User: How can a nanobody grip a site that mixes greasy and charged strand residues, polar backbone groups and the aromatic rings of a helix? The target is a BolA family transcriptional regulator from Betaproteobacteria.

Target: MPVVDLIRERLQTLDPLVLEIGDESHLHKGHAGNTGGGHYAVLVVSRHFEGASRLNRQKTVKSLLKDLFSDGIIHALGIRAAAPDEYFHTAD

Starting nanobody: EVQLVESGGGLVQPGRSLTLSCAASGFDVRTSVEGWYRQAPGKQRELVAAITSLGITYADSVKGRFTISRDNAKNSIYLQMNSLRPEDTALYYCARAIPYLHRPPEVVWGQGTQVTVSS

The predicted pose of the binder on its target:
Amino acid sequence: MPVVDLIRERLQTLDPLVLEIGDESHLHKGHAGNTGGGHYAVLVVSRHFEGASRLNRQKTVKSLLKDLFSDGIIHALGIRAAAPDEYFHTAD
Amino acid sequence: EVQLVESGGGLVQPGRSLTLSCAASGFDVRTSVEGWYRQAPGKQRELVAAITSLGITYADSVKGRFTISRDNAKNSIYLQMNSLRPEDTALYYCARAIPYLHRPPEVVWGQGTQVTVSS
Repeated sequence: MPVVDLIRERLQTLDPLVLEIGDESHLHKGHAGNTGGGHYAVLVVSRHFEGASRLNRQKTVKSLLKDLFSDGIIHALGIRAAAPDEYFHTAD
Repeated sequence: EVQLVESGGGLVQPGRSLTLSCAASGFDVRTSVEGWYRQAPGKQRELVAAITSLGITYADSVKGRFTISRDNAKNSIYLQMNSLRPEDTALYYCARAIPYLHRPPEVVWGQGTQVTVSS
């Protein structure tokens, strides 16, 4: 099962309105200190993030993926987490 | 070019209903995130409802009274507004967004349609 599909499955608990996942491992090949795990990015929009701090949103996402981190499958994860009412906010 | 045109606003009494329409051109409504927003005088623009390929969400203040829907054949989205209250008075906008992993979403706004709920 591709790692992106594992991430998607784990994040379904958030009932996301938007869920985009990218495998960015190819951008980091040859970096010193790379432990062999992959580099991923997620954009997740969910009501679960309403009123939550940026730090708590990071913790929530990482806790749902904890096994993938501890098993060395994910080396690095870029997280963009938003509530639905924040999702369309852009520079004016 | 991408355009969104809202219609269906007006003056109505409390407890009545309105349907807002948003006709889209220059894109397919199935391939983006569409939403209804509103802005009352002196307040910030707020999300009312959104529809995506994954689901639908509503602001708590309208849940159970408003329904968002999509008609792919007409390339349009709608907002059915029932049991209208004076606090629903606002300029209603539809918006389209394209999500990106590493940058802000690309957002296109309609010009808005006024809804006024008053005795």

Model: It has to cover nonpolar surface while giving partners to the polar groups it takes out of water. Every structure and binding outcome here is computed rather than measured. Numbering runs sequentially along each chain, not by an antibody scheme. Each mutant is made from the best nanobody so far, the incumbent.

User: In CDR2, Thr57 rests against target Leu17. How would affinity compare with Thr57Pro?

Model: Predicted affinity is lower. Proline keeps that contact, but binder Leu54 loses target Leu17 and binder Pro99 loses target Tyr87. Proline's constrained backbone may shift how the binder sits.

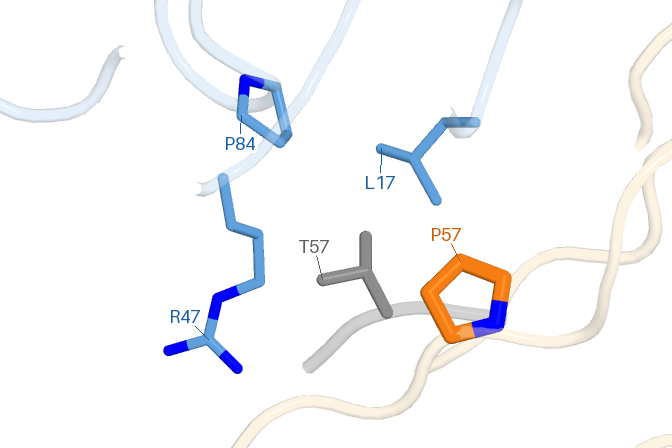
Thr57Pro is shown with the old side chain gray, the new one orange, and target Leu17, Arg47 and Pro84 blue. Each close-up shows one of several predicted models, with close polar atoms joined by dashes; the text follows the consensus of the predictions, so the two can differ.

User: In CDR3, Leu101 nestles among target Glu20, Ile21, Ala41, Val42 and Leu43, and its backbone hydrogen-bonds to Arg80. Does Leu101Gln strengthen binding?

Model: No, predicted binding weakens greatly. The mutant cannot be placed reliably, so its contacts are unknown. A polar amide probably suits this largely nonpolar patch poorly.

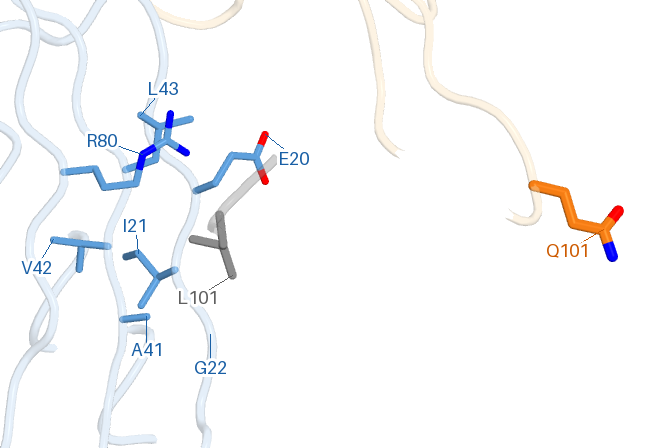
Leu101Gln is laid onto the incumbent's pose beside target Ile21, Ala41, Val42 and Leu43.

User: What happens when that same leucine is replaced in Leu101Asp?

Model: Modelled binding deteriorates sharply, again with no trustworthy pose. Burying a negative charge here, near target Glu20, is likely to be costly.

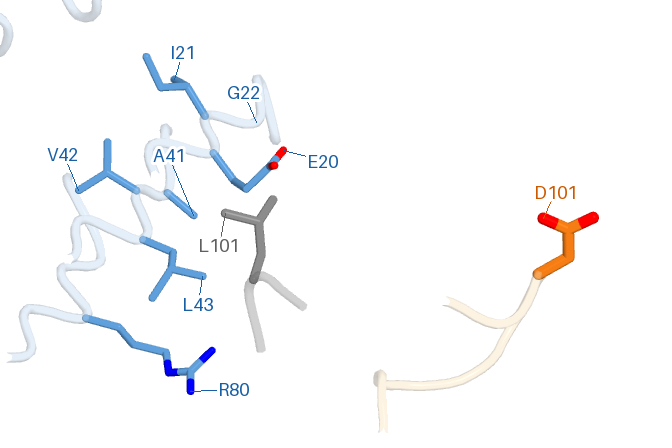
Leu101Asp is laid onto the incumbent's pose beside target Glu20, Ala41, Leu43 and Arg80.

User: Ile98 in CDR3 makes no lasting target contact. Which binds more tightly, Ile98Tyr or the incumbent?

Model: The mutant is predicted to, and it becomes the incumbent. Tyrosine makes no lasting contact either, but the backbone of binder Arg45 gains a hydrogen bond to target His89. The benefit may be indirect, through the loop's shape.

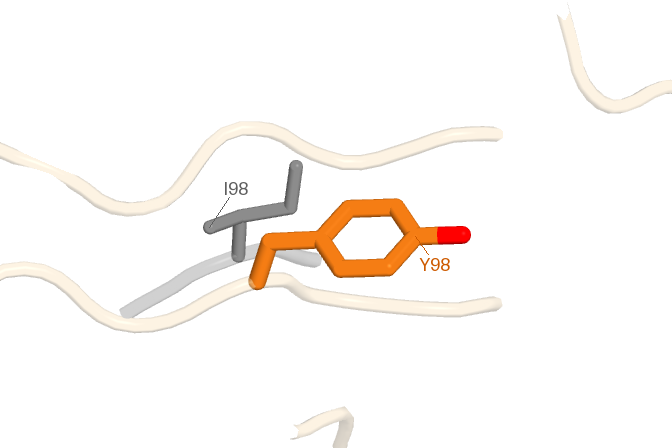
Ile98Tyr is shown with no target residue near enough to draw.

User: Thr31 in CDR1 grazes target Glu20. Is Thr31Asn a stronger binder, a weaker one, or no change?

Model: No change is predicted, so threonine stays. Asparagine also grazes Glu20, while binder Leu101 loses target Ile21. Such a peripheral position probably contributes little with either side chain.

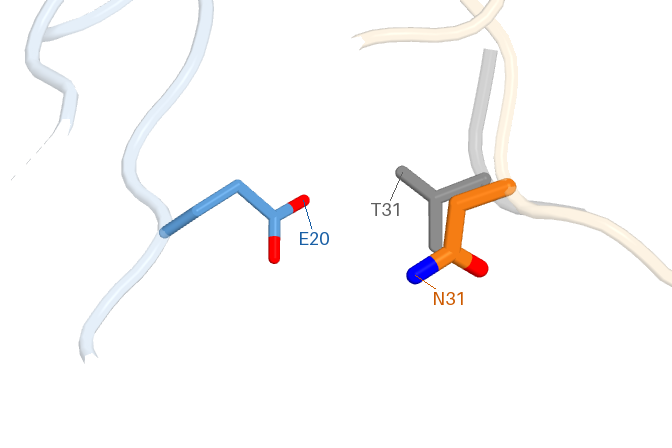
Thr31Asn is shown beside target Glu20.

User: Ile56 in CDR2 just brushes target Leu17. Is Ile56Arg predicted to be an improvement?

Model: No, it is roughly equal and is not kept. Arginine brushes Leu17 too, and its charge can presumably stay in water.

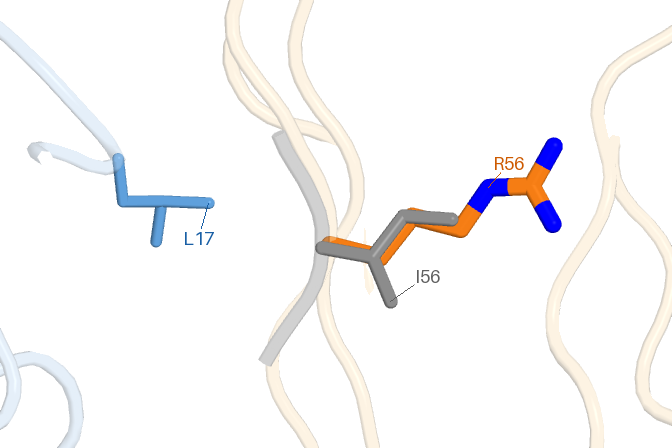
Ile56Arg is shown beside target Leu17.

User: In the incumbent's CDR3, Val107 lightly touches target Phe88. Imagine Val107Tyr: how would affinity compare?

Model: Computed affinity is comparable, so valine stays. Tyrosine skims target Tyr87, Phe88 and His89. Binder Thr57 gains a hydrogen bond to target Arg47, and binder Trp109 meets target Thr90. However, binder Arg45 loses its bond to target His89, and binder Leu47 leaves target Pro84 and Asp85. The gains and losses may cancel.

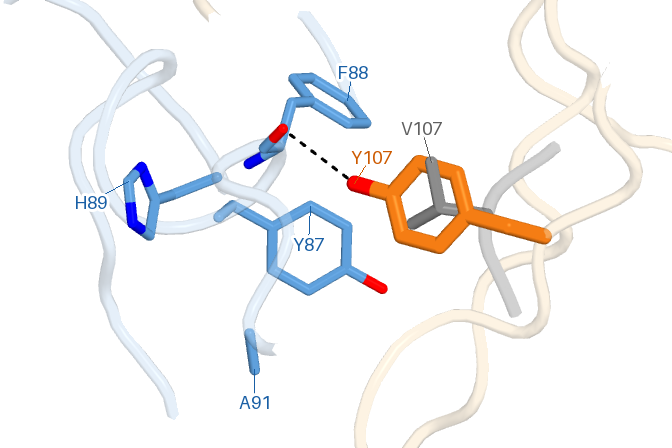
Val107Tyr is shown with target Tyr87, Phe88, His89 and Ala91.

User: Thr52 in CDR2 lies against target Leu17 and hydrogen-bonds to its backbone. Does Thr52Val bring stronger binding?

Model: No, predicted binding weakens. Valine keeps the packing but has no hydroxyl for the hydrogen bond. Binder Leu54 also loses target Pro16 and Val18, and binder Leu47 loses target Asp85. Since valine and threonine are similar in shape, the missing hydroxyl is the likely cause.

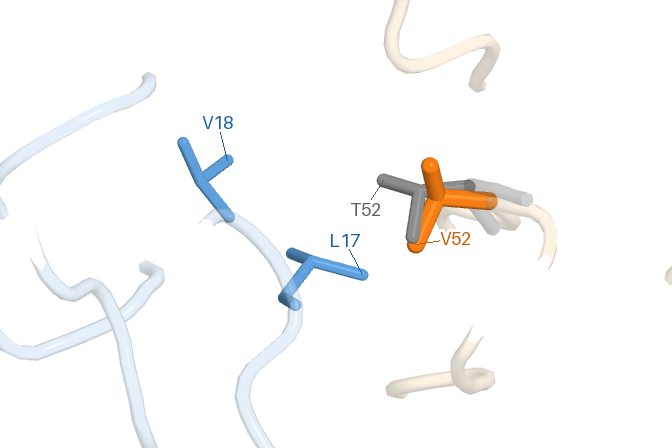
Thr52Val is shown with target Leu17 and Val18.

User: Leu54 in CDR2 covers target Pro16, Leu17, Val18 and Leu19. What happens with Leu54Trp?

Model: Binding is expected to deteriorate. Tryptophan only skims target Pro16, Leu17, Leu19 and Glu20, and binder Pro99 loses target Tyr87. The broad, rigid ring probably cannot follow this surface as closely as leucine.

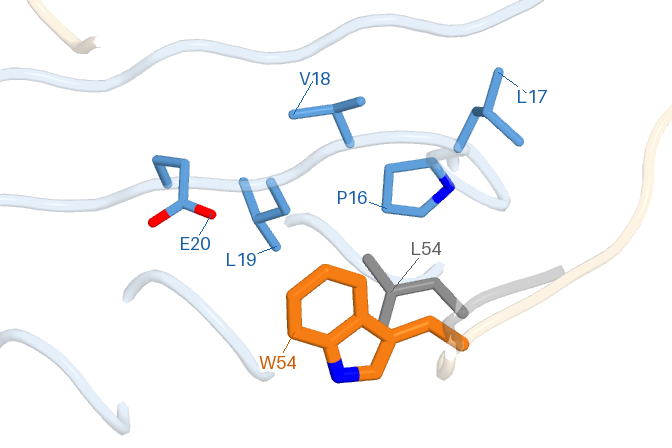
Leu54Trp is shown along target Pro16 through Glu20.

User: His102 in CDR3 hydrogen-bonds to target Glu24. Which binds more tightly, His102Asn or the incumbent?

Model: Neither; the predictions look equivalent, and histidine stays. Asparagine keeps the bond, although the backbone of binder Tyr100 loses its own to target Arg80. Either donor seems able to serve Glu24.

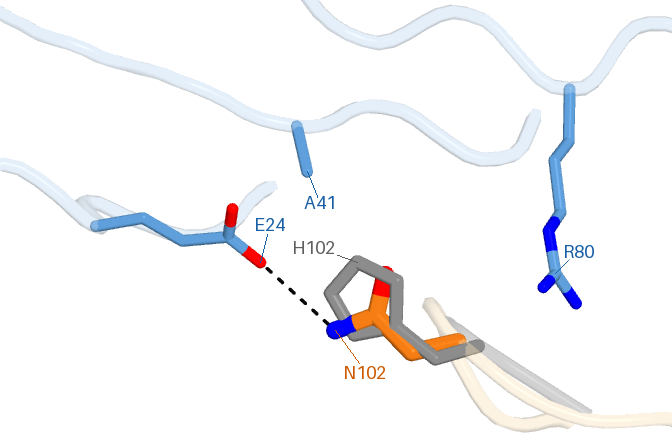
His102Asn is shown with target Glu24, Ala41 and Arg80.

User: Leu101 now contacts target Glu20, Ile21, Ala41 and Val42, with its backbone bonded to Arg80. Is Leu101Val stronger, weaker or unchanged?

Model: It is a weaker binder in the predictions. Valine retains Glu20, Ala41 and the backbone bond but loses Ile21 and Val42. Nonpolar character alone seems insufficient without leucine's reach.

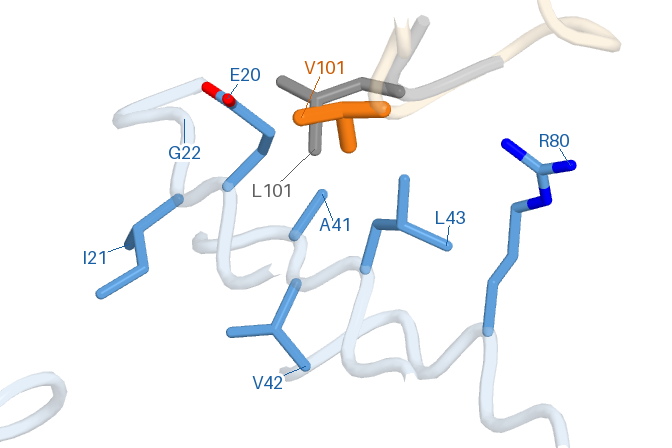
Leu101Val is shown with target Glu20, Ile21, Ala41, Val42 and Arg80.

User: Ala97 in CDR3 sits against target Phe88. Is Ala97Ile predicted to improve on the incumbent?

Model: Yes, and it is carried forward with Ile98Tyr. Isoleucine still meets Phe88, which binder Ala50 and Thr57 now reach too. Binder Tyr37 loses that ring, binder Leu47 loses target Pro84, and binder Arg45 loses its bond to target His89. The larger side chain may give Phe88 a snugger nonpolar seat.

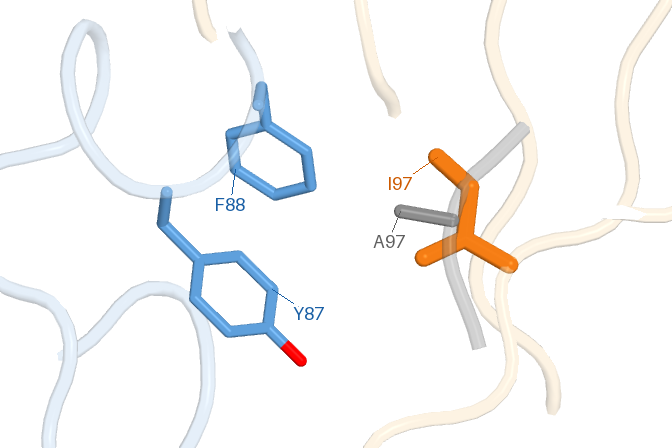
Ala97Ile is shown with target Tyr87 and Phe88.

User: Thr52 still touches target Leu17 and bonds to its backbone. How would affinity compare with Thr52Tyr?

Model: Computed affinity is far lower. Tyrosine touches Leu17 without the hydrogen bond. Binder Leu54 loses target Leu17 and Val18, and binder Thr57 loses target Pro84. The ring probably holds its hydroxyl too far out and displaces its neighbours.

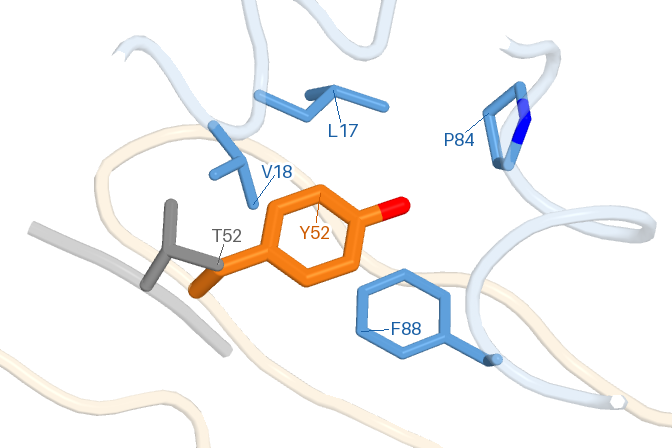
Thr52Tyr is shown with target Leu17, Val18, Pro84 and Phe88.

User: Does replacing that same threonine through Thr52Phe strengthen binding?

Model: No, modelled binding weakens greatly. Phenylalanine reaches target Leu17, Val18, Val45, Pro84 and Phe88, and gains elsewhere include a backbone bond between binder Ser53 and target Leu17. Yet threonine's hydrogen bond disappears, binder Thr57 leaves target Pro84 and Phe88, and binder Pro99 leaves target Val18. The new contacts apparently cannot repay the lost bond and disturbed fit.

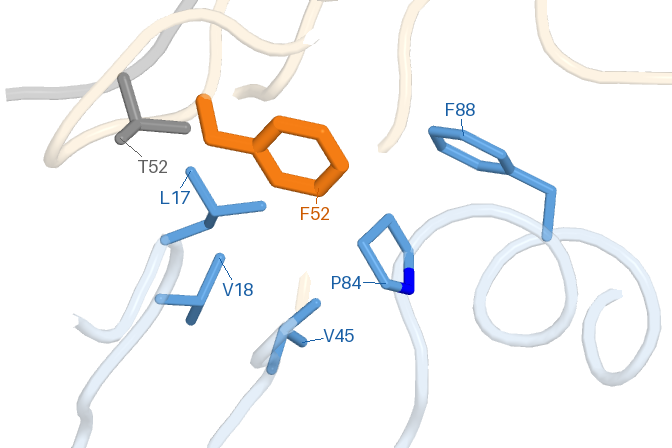
Thr52Phe is shown with target Leu17, Val18, Val45, Pro84 and Phe88.

User: Glu34 in CDR1 has no consistent target contact. What happens with Glu34Met?

Model: Predicted binding improves, making this mutant the incumbent. Methionine has no consistent contact either, so the contacts do not explain the result. It might suit the nanobody's own packing better than a charged residue does.

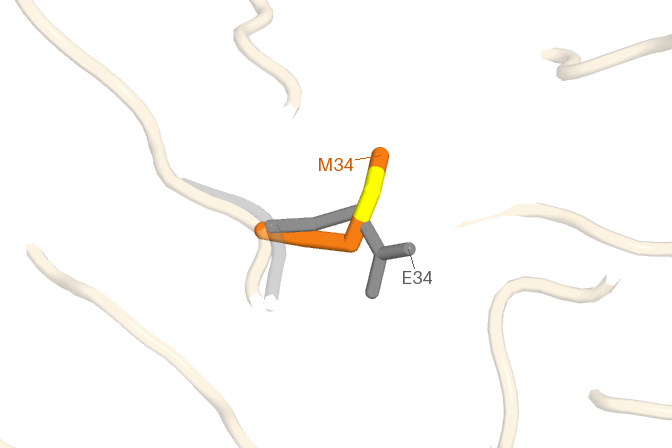
Glu34Met is shown with no target residue near enough to draw.

User: Pro99 in CDR3 rests on target Val18 and Glu20. Which binds more tightly, Pro99Trp or the incumbent?

Model: The incumbent, by a wide predicted margin. Tryptophan contacts target Leu43 and Tyr87 instead, and binder Leu101 loses target Ile21. Trading a compact, stiff residue for a bulky one probably distorts the loop.

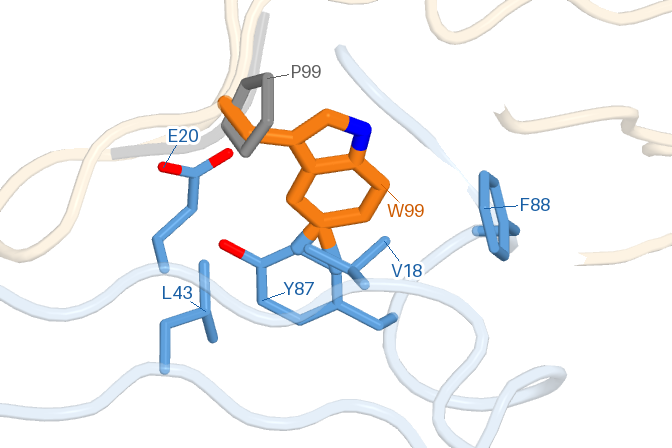
Pro99Trp is shown with target Val18, Glu20, Leu43 and Tyr87.

User: Thr52 retains its packing and hydrogen bond at target Leu17. Is Thr52Ile stronger, weaker or unchanged?

Model: It is predicted to be much weaker. Isoleucine touches Leu17 without the bond, and binder Leu54 loses target Pro16, Leu17 and Val18. Across this position's mutants, losing the bond seems to hurt, and extra bulk seems to compound the loss.

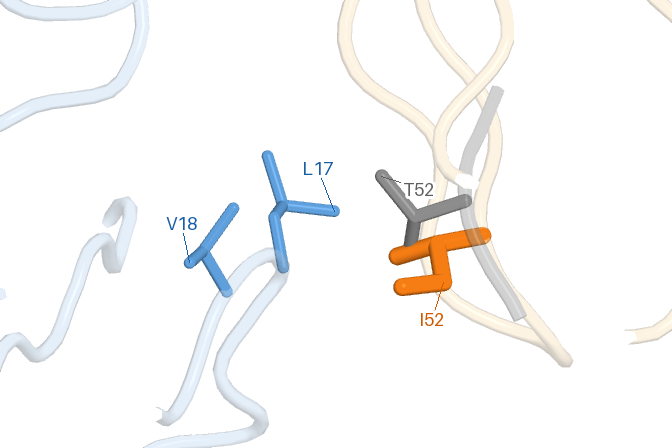
Thr52Ile is shown with target Leu17 and Val18.

User: Which design ranks highest overall?

Model: Glu34Met/Ala97Ile/Ile98Tyr, which the predictions place far above the start, with a confidently modelled interface.

Its sequence: EVQLVESGGGLVQPGRSLTLSCAASGFDVRTSVMGWYRQAPGKQRELVAAITSLGITYADSVKGRFTISRDNAKNSIYLQMNSLRPEDTALYYCARIYPYLHRPPEVVWGQGTQVTVSS

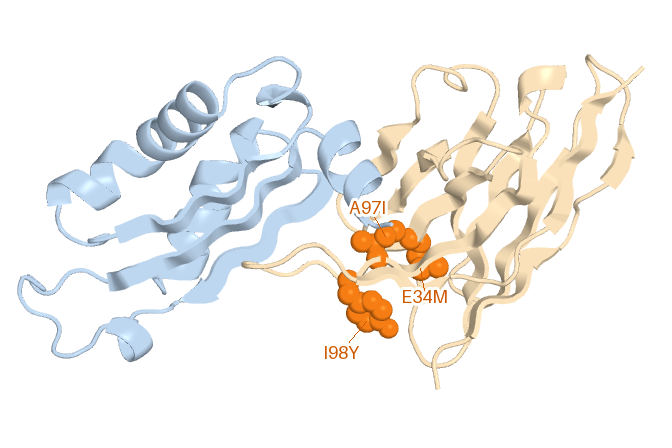
The whole complex shows the target in pale blue and the binder in pale orange, with Glu34Met/Ala97Ile/Ile98Tyr as orange spheres.

User: What does this target want from a binder?

Model: Along the target's Pro16 to Glu20 stretch, the predictions favor a small hydrogen-bonding threonine at binder position 52, leucine at 54 and compact proline at 99. They favor leucine at binder 101, long and nonpolar enough for the patch around target Ile21, Ala41 and Val42, with the CDR3 backbone bonding to target Arg80. Either histidine or asparagine at binder 102 can partner target Glu24.

On the helix, they favor a nonpolar seat for target Phe88, formed by binder Val33, Leu47, Ala50, Thr57 and Ile97. Binder Met34 and Tyr98 appear to help indirectly, while the peripheral edits at 31, 56 and 107 change little.

In the binder, they disfavor proline at 57, tryptophan at 54 or 99, polar or shorter side chains at 101, and replacements at 52 that give up the hydrogen bond, especially bulky ones.